The antibody Fv reviewed here covers a patch of helices and adjoining loops on a BON domain-containing protein from Burkholderiaceae. The surface mixes nonpolar side chains with serines, threonines and exposed backbone.

Target sequence: MAGAHAQMAGSDAEPTTAVSGTADKKALKAANRKFQKTVMRSLSQTRGLDASNILVVARGAVVTLAGSVPKAEQVELAVSTARAVSGVSEVRNDLTIRPEGL

Starting Fv: VH: QVQLQQSGPRLVRPSQTLSLTCAISGDSITRIGAEWSWIRQSPSRGLEWLGRTAYQSRWHNDYAVSVKSRITVNPDTSRNQFTLQLNSVTPEDTALYYCARTLKPISSSSTKGTHYWGQGTLVTVSS VL: QSALTQPASVSGSPGQSITISCTGTSSNIGFGFPVNWYQQHPDKAPKVLLYEGSKRASGVSSRFSGSKSGNTASLTISGLQAEDQADYHCSSVTIGNTTVFGGGTKLTVL

This is the structural model for those sequences.
Amino acid sequence: MAGAHAQMAGSDAEPTTAVSGTADKKALKAANRKFQKTVMRSLSQTRGLDASNILVVARGAVVTLAGSVPKAEQVELAVSTARAVSGVSEVRNDLTIRPEGL
Amino acid sequence: QVQLQQSGPRLVRPSQTLSLTCAISGDSITRIGAEWSWIRQSPSRGLEWLGRTAYQSRWHNDYAVSVKSRITVNPDTSRNQFTLQLNSVTPEDTALYYCARTLKPISSSSTKGTHYWGQGTLVTVSS
Amino acid sequence: QSALTQPASVSGSPGQSITISCTGTSSNIGFGFPVNWYQQHPDKAPKVLLYEGSKRASGVSSRFSGSKSGNTASLTISGLQAEDQADYHCSSVTIGNTTVFGGGTKLTVL
């Protein structure tokens, strides 16, 4: 409710129309980064999954997993974990396998 | 066909724990893509989602901020059911409680059965 | 206050089309999460009408359709019939991995 259209009492100083469009883009970008953190948190909390080299990129409800995991079985675990997050409609798998010590 | 059958007490005293059970037939509680939720309804607050459990490689639980400190949703695979446990209830917890199955979005296939609700259990919290 | 805003009531005459709005924020509907719509007749459990924004549940008439623009989802009922008189609810997922509902809309068919 405290949007770009705040009014009354001394907060009506600037034109909000042009800033409103920019504020909406900022709010969506911030929301997208928060959602990426939610997905990353779920990955980091998953036993058997080394998420330290996974990059999560979200565009709305479509999540892309990039980067690498050390073992092939962790690819499926990462994808299934991301898919378990409510609201995720699609997981795109761009993970590669990078064995430890190489 | 999927059916959700609720059971549990209809009167609970303040400060005690509200416990409800949702038994599932026609589906498995471990169905991938299914989310098993508790939702309540009151005249003053309308529908209010309380929490969910879902199986994807492991059990994932999420709870509404308003009840997070007092709620547990427990799956029971051996009985194909899930329970609601809401601690330290007050008269404000008086409501019609529903369990429900919802399906997560999928990108490429048609859906066979989607969303099912239990019959509802009216729980009164009163001395 | 409900996290999603719906009008408290809407009315229409048989044969007309009506629209029920559901307005959220960039943290739910505006983020792009799908919206579900439910119909609830008195003393009955809610019944899903639309899921994933605009997909009709099995057995739901094509008179029910859904759309979304920005932070607002809309349920449109065309060819309004007496049996459409009910409460209508919307829901969406949030970026905090929870689910929120609208306050509900009572539809009266005059």

Binder residues are marked HC (heavy chain) or LC (light chain) and numbered sequentially along each chain; unmarked residues are the target's. Initially, the LC loops cover the helix from A27 to T38 and reach G60 and A61, the HC meets the helix around S80 and A84, and both chains converge on the loop containing S86. All structures and outcomes are computed rather than measured, with binding changes drawn from how a structure prediction model rates each variant's interface. Each trial makes one swap in the parent, the best design so far.

Trial 1 makes the swap LC F31->D in CDR-L1, and predicted affinity falls sharply. The parent's phenyl ring rests against A31, N32, F35 and G60, whereas the aspartate variant cannot be placed reliably on the target. A short, charged side chain is probably a poor substitute on this largely nonpolar patch, where it would shed water with little in return.

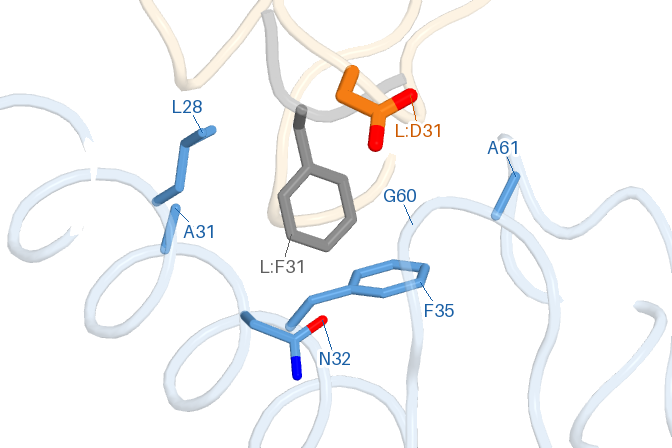
LC F31->D is laid onto the parent's pose near A31, N32, F35 and G60, with the old side chain gray, the new one orange and target residues blue. Throughout, dashed lines are the polar contacts of just the one model drawn; a bond that most other predictions lack is treated as absent in the text.

In trial 2, LC V93->I in CDR-L3 leaves predicted affinity essentially unchanged. Isoleucine lies against S86 and G87 just as valine does, although the pose shifts and LC N97 picks up packing against S86. Extra nonpolar bulk appears to offer this loop little, and the parent stays.

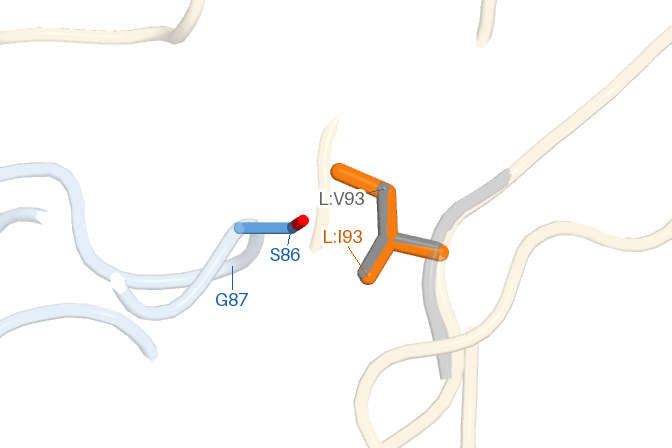
LC V93->I is shown beside S86 and G87, with the old binder laid onto the new pose.

LC V93->S, in trial 3, is predicted to boost binding. Valine's packing against S86 and G87 gives way to a hydrogen bond with S86. Since isoleucine makes no difference here, the likely lesson is that this polar loop gains more from a hydrogen-bonding partner than from added hydrocarbon. The serine is carried forward.

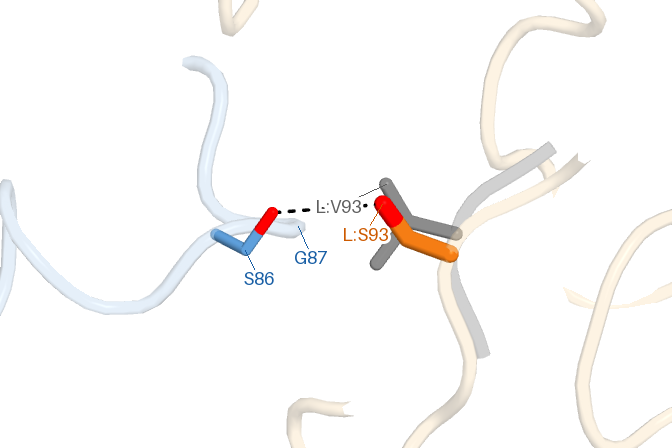
LC V93->S appears next to target residues S86 and G87.

Trial 4 introduces HC R58->P in CDR-H2, and predicted affinity falls. Arginine both touches T46 and hydrogen-bonds to it, while proline keeps the contact without the bond. Proline has no hydrogen-bond donor and also restricts the backbone, so either property could contribute. The arginine stays.

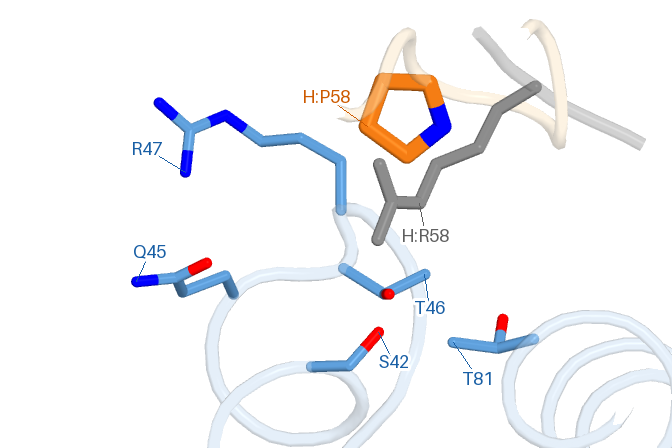
HC R58->P is drawn with S42, Q45, T46, R47 and T81.

With HC S107->T in CDR-H3, trial 5 leaves predicted binding about level. The serine has no consistent partner on the target, and threonine only grazes S89. An added methyl group at the rim of the interface probably buries too little surface to matter, and it is not kept.

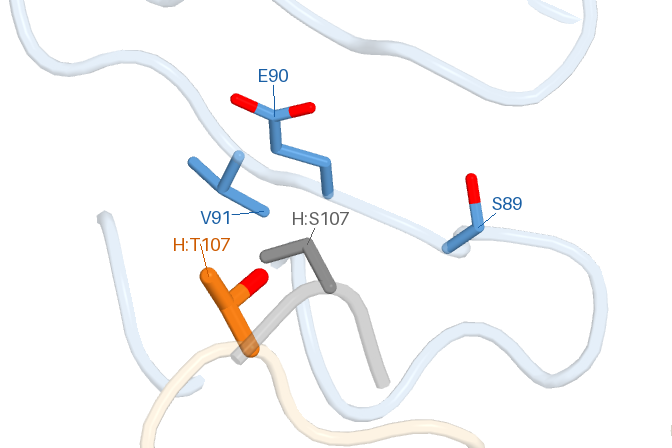
HC S107->T is shown near S89, E90 and V91.

Trial 6 brings in LC F31->Y, and predicted affinity rises. Tyrosine preserves the ring's contacts with A31, N32, F35 and G60 and adds hydrogen bonds to N32 and the backbone of G60. Read alongside the aspartate result, this suggests that polarity helps here when it comes on a ring that still covers the nonpolar surface. LC Y31 joins LC S93 in the parent.

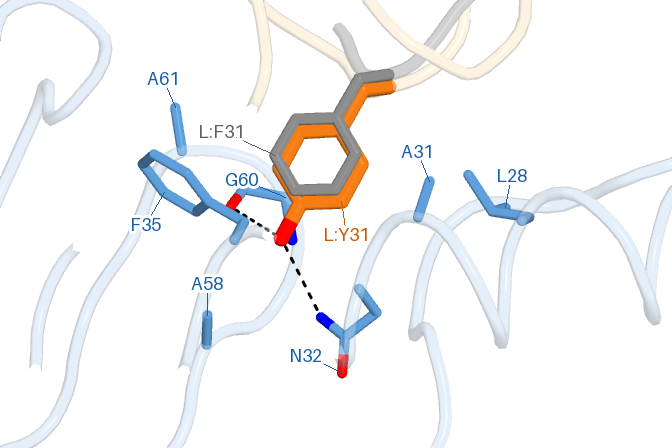
LC F31->Y is seen among L28, A31, N32, F35 and G60.

The swap in trial 7, LC F33->I in CDR-L1, is predicted to diminish binding. Phenylalanine spans F35, A61 and G87, tying together segments that lie far apart in the target's sequence. Isoleucine reaches only G87, presumably because it is shorter and lacks a broad, flat face. LC S93 gains packing and a hydrogen bond with S86 relative to the parent's model, but this does not compensate, and the swap is dropped.

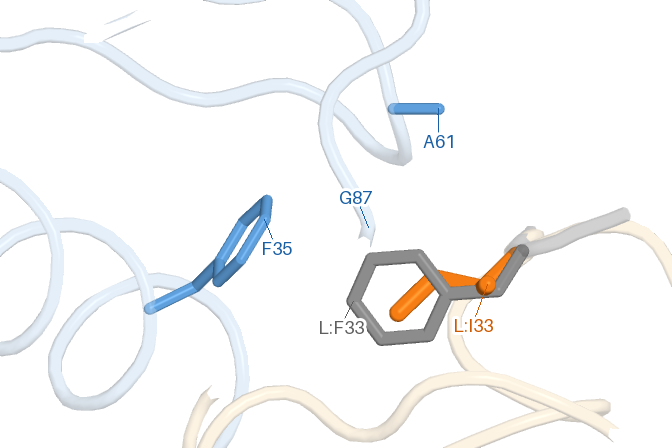
LC F33->I is drawn with F35, A61 and G87.

In trial 8, HC K104->R in CDR-H3 has little effect on predicted affinity. Lysine hydrogen-bonds to the backbone of V85, S86 and V88; arginine instead bonds to the backbone of R83 and leans on A84. Elsewhere, HC S57 gains a hydrogen bond to S80, HC P105 meets G87 and HC I106 meets R83. Both cationic side chains can donate to backbone carbonyls, so one arrangement seems to replace another of similar worth. The parent keeps lysine.

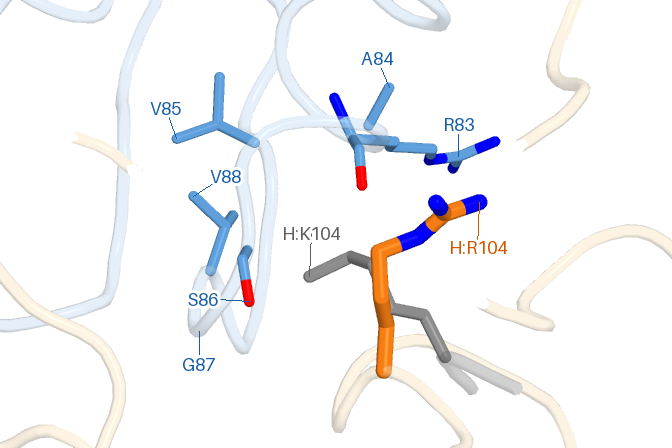
HC K104->R is shown along the target stretch from R83 to V88.

Trial 9 puts LC I95->W into CDR-L3, and predicted affinity falls steeply. Isoleucine nestles against A31, K34 and F35 while its backbone hydrogen-bonds to T38. The tryptophan variant yields no trustworthy pose, so its contacts cannot be interpreted. The indole may simply be too large for this site on the helix, and the swap is discarded.

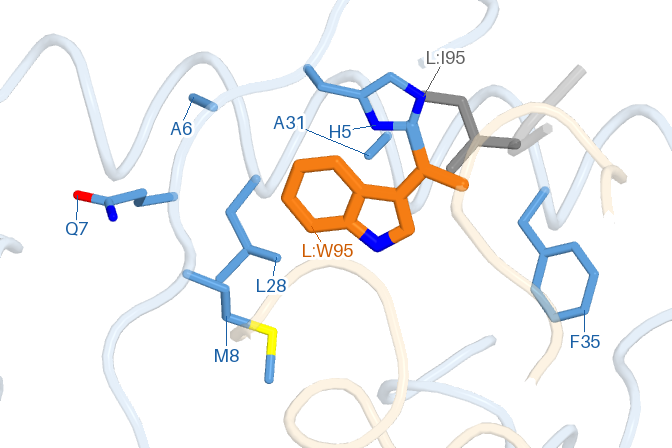
LC I95->W appears with target residues H5 to M8, L28, A31 and F35.

After HC S57->D in CDR-H2, the swap in trial 10, predicted affinity holds steady. In this parent the serine makes no lasting target contact, whereas aspartate touches S80 and hydrogen-bonds to it. The cost of partly removing a carboxylate from water may cancel the value of that bond. Serine remains in place.

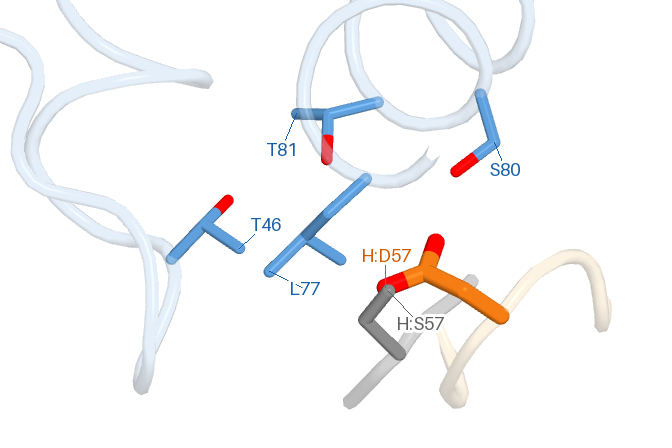
HC S57->D is drawn near T46, L77, S80 and T81.

Trial 11, LC I95->M, is predicted to diminish binding greatly. Methionine retains the contacts with A31 and F35 and the backbone hydrogen bond to T38, but no longer meets K34. LC S26 also loses A27, while LC S93 gains a hydrogen bond to S86. These modest changes do not fully explain so large a drop. Together with the tryptophan result, they suggest a site fitted to the compact, branched isoleucine, which the parent retains.

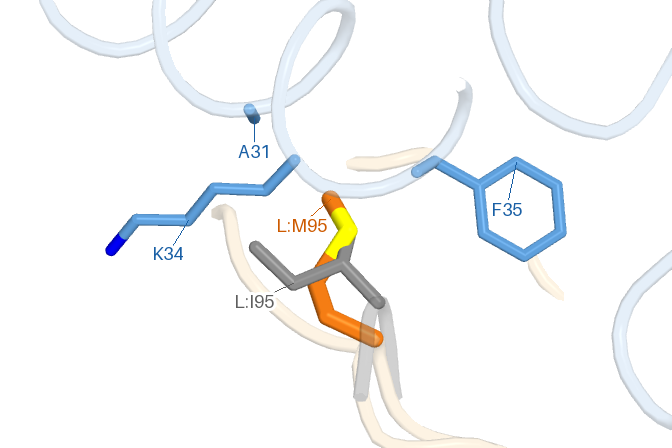
LC I95->M is shown beside A31, K34 and F35.

In trial 12 the swap is LC F33->Y, and predicted affinity falls by a wide margin. The binder adopts a different pose, in which tyrosine touches G60 in place of F35, A61 and G87. The original site may have no room or partner for the hydroxyl. As with isoleucine, the bridge across those target segments is lost, and phenylalanine stays. The same substitution thus has opposite predicted effects at LC positions 31 and 33.

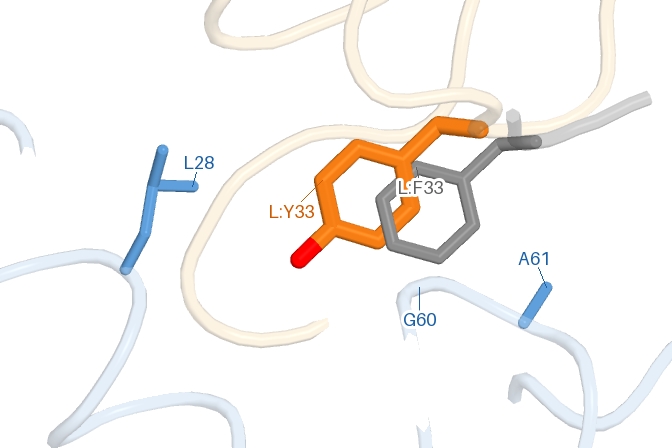
LC F33->Y is seen with L28, G60 and A61, the old binder laid onto the new pose.

LC S26->I in CDR-L1 makes no clear difference to predicted binding in trial 13. Serine contacts A27 and L28, and isoleucine only L28. Meanwhile LC Y31 reaches L28, and HC R58 gains hydrogen bonds to the side chain and backbone of S42. This edge position seems to tolerate either a polar or a nonpolar residue, and the parent is unchanged.

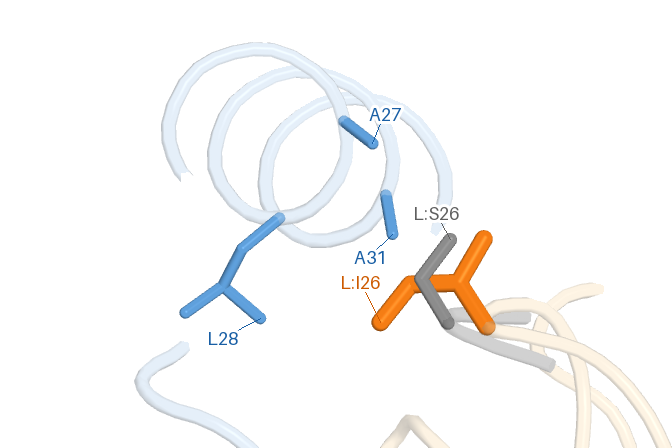
LC S26->I is drawn next to A27, L28 and A31.

Trial 14 makes LC N97->G in CDR-L3, which is predicted to boost binding. Asparagine lies against V85 and hydrogen-bonds to the backbone of S86, while glycine merely brushes T38 and S86, so the local contacts do not explain the gain. New hydrogen bonds appear on the other chain, from HC R52 to S86, HC S57 to S80 and HC R58 to the backbone of S42. Removing the side chain, or freeing the loop's backbone, may let the HC settle more favorably. The glycine is carried forward.

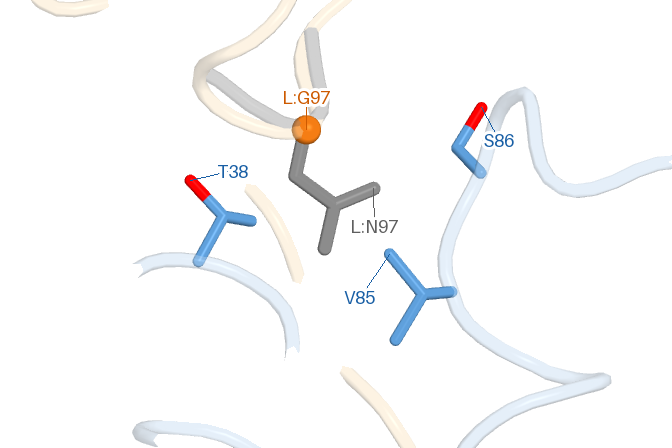
LC N97->G is shown with T38, V85 and S86.

With HC H60->Q in CDR-H2, in trial 15, predicted affinity falls. Histidine sits against T81 and A84; glutamine leaves them to contact S42, hydrogen-bonding to its side chain and backbone and to T46. HC R58 loses those very bonds, though it gains one to the backbone of Q45, and HC K104 gains contact with R83. Glutamine appears to take over a neighbor's partners while giving up the ring's packing, and it is not kept.

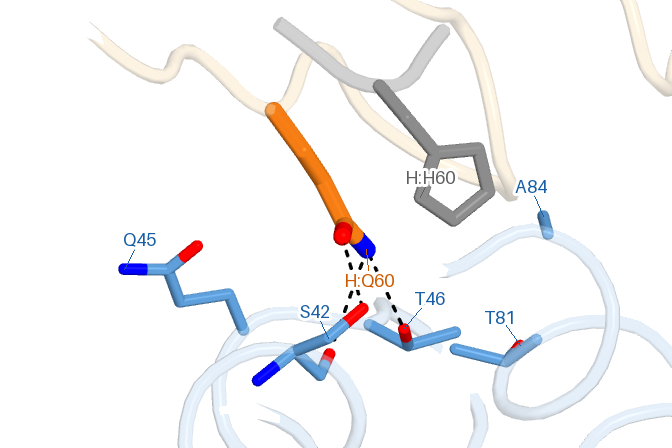
HC H60->Q appears among S42, Q45, T46, T81 and A84.

The best design overall comes from trial 14 and combines LC V93->S, LC F31->Y and LC N97->G. Its predicted affinity is far above that of the starting Fv, and its interface is modelled with confidence.

Final Fv: VH: QVQLQQSGPRLVRPSQTLSLTCAISGDSITRIGAEWSWIRQSPSRGLEWLGRTAYQSRWHNDYAVSVKSRITVNPDTSRNQFTLQLNSVTPEDTALYYCARTLKPISSSSTKGTHYWGQGTLVTVSS VL: QSALTQPASVSGSPGQSITISCTGTSSNIGYGFPVNWYQQHPDKAPKVLLYEGSKRASGVSSRFSGSKSGNTASLTISGLQAEDQADYHCSSSTIGGTTVFGGGTKLTVL

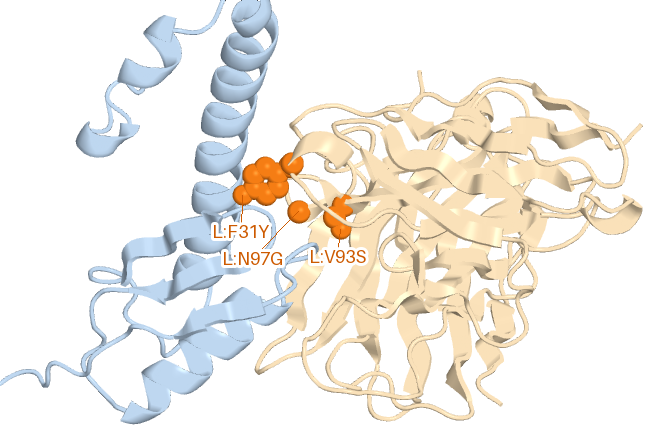
The whole final complex is shown with the target pale blue, the binder pale orange and the side chains that differ from the start as orange spheres.

For this target, the predictions favor closely fitted LC side chains around F35. They call for a tyrosine at LC 31 that covers the helix and bonds to N32 and G60, a phenylalanine at LC 33 that bridges F35, A61 and G87, and a compact isoleucine at LC 95. Near S86 they favor small residues, with a hydrogen-bonding serine at LC 93 and glycine at LC 97.

On the HC side, the favored contacts are mostly polar: HC R58 bonds to S42 and T46, and lysine or arginine at HC 104 engages the backbone between R83 and V88, while the HC H60 ring covers T81 and A84. HC R52 and HC Q56 also meet the target but remain untested. The larger side chains tried at LC 26, LC 93, HC 57 and HC 107 bring no predicted benefit. The swaps to avoid most are aspartate at LC 31, tyrosine at LC 33 and tryptophan or methionine at LC 95, followed by isoleucine at LC 33, proline at HC 58 and glutamine at HC 60.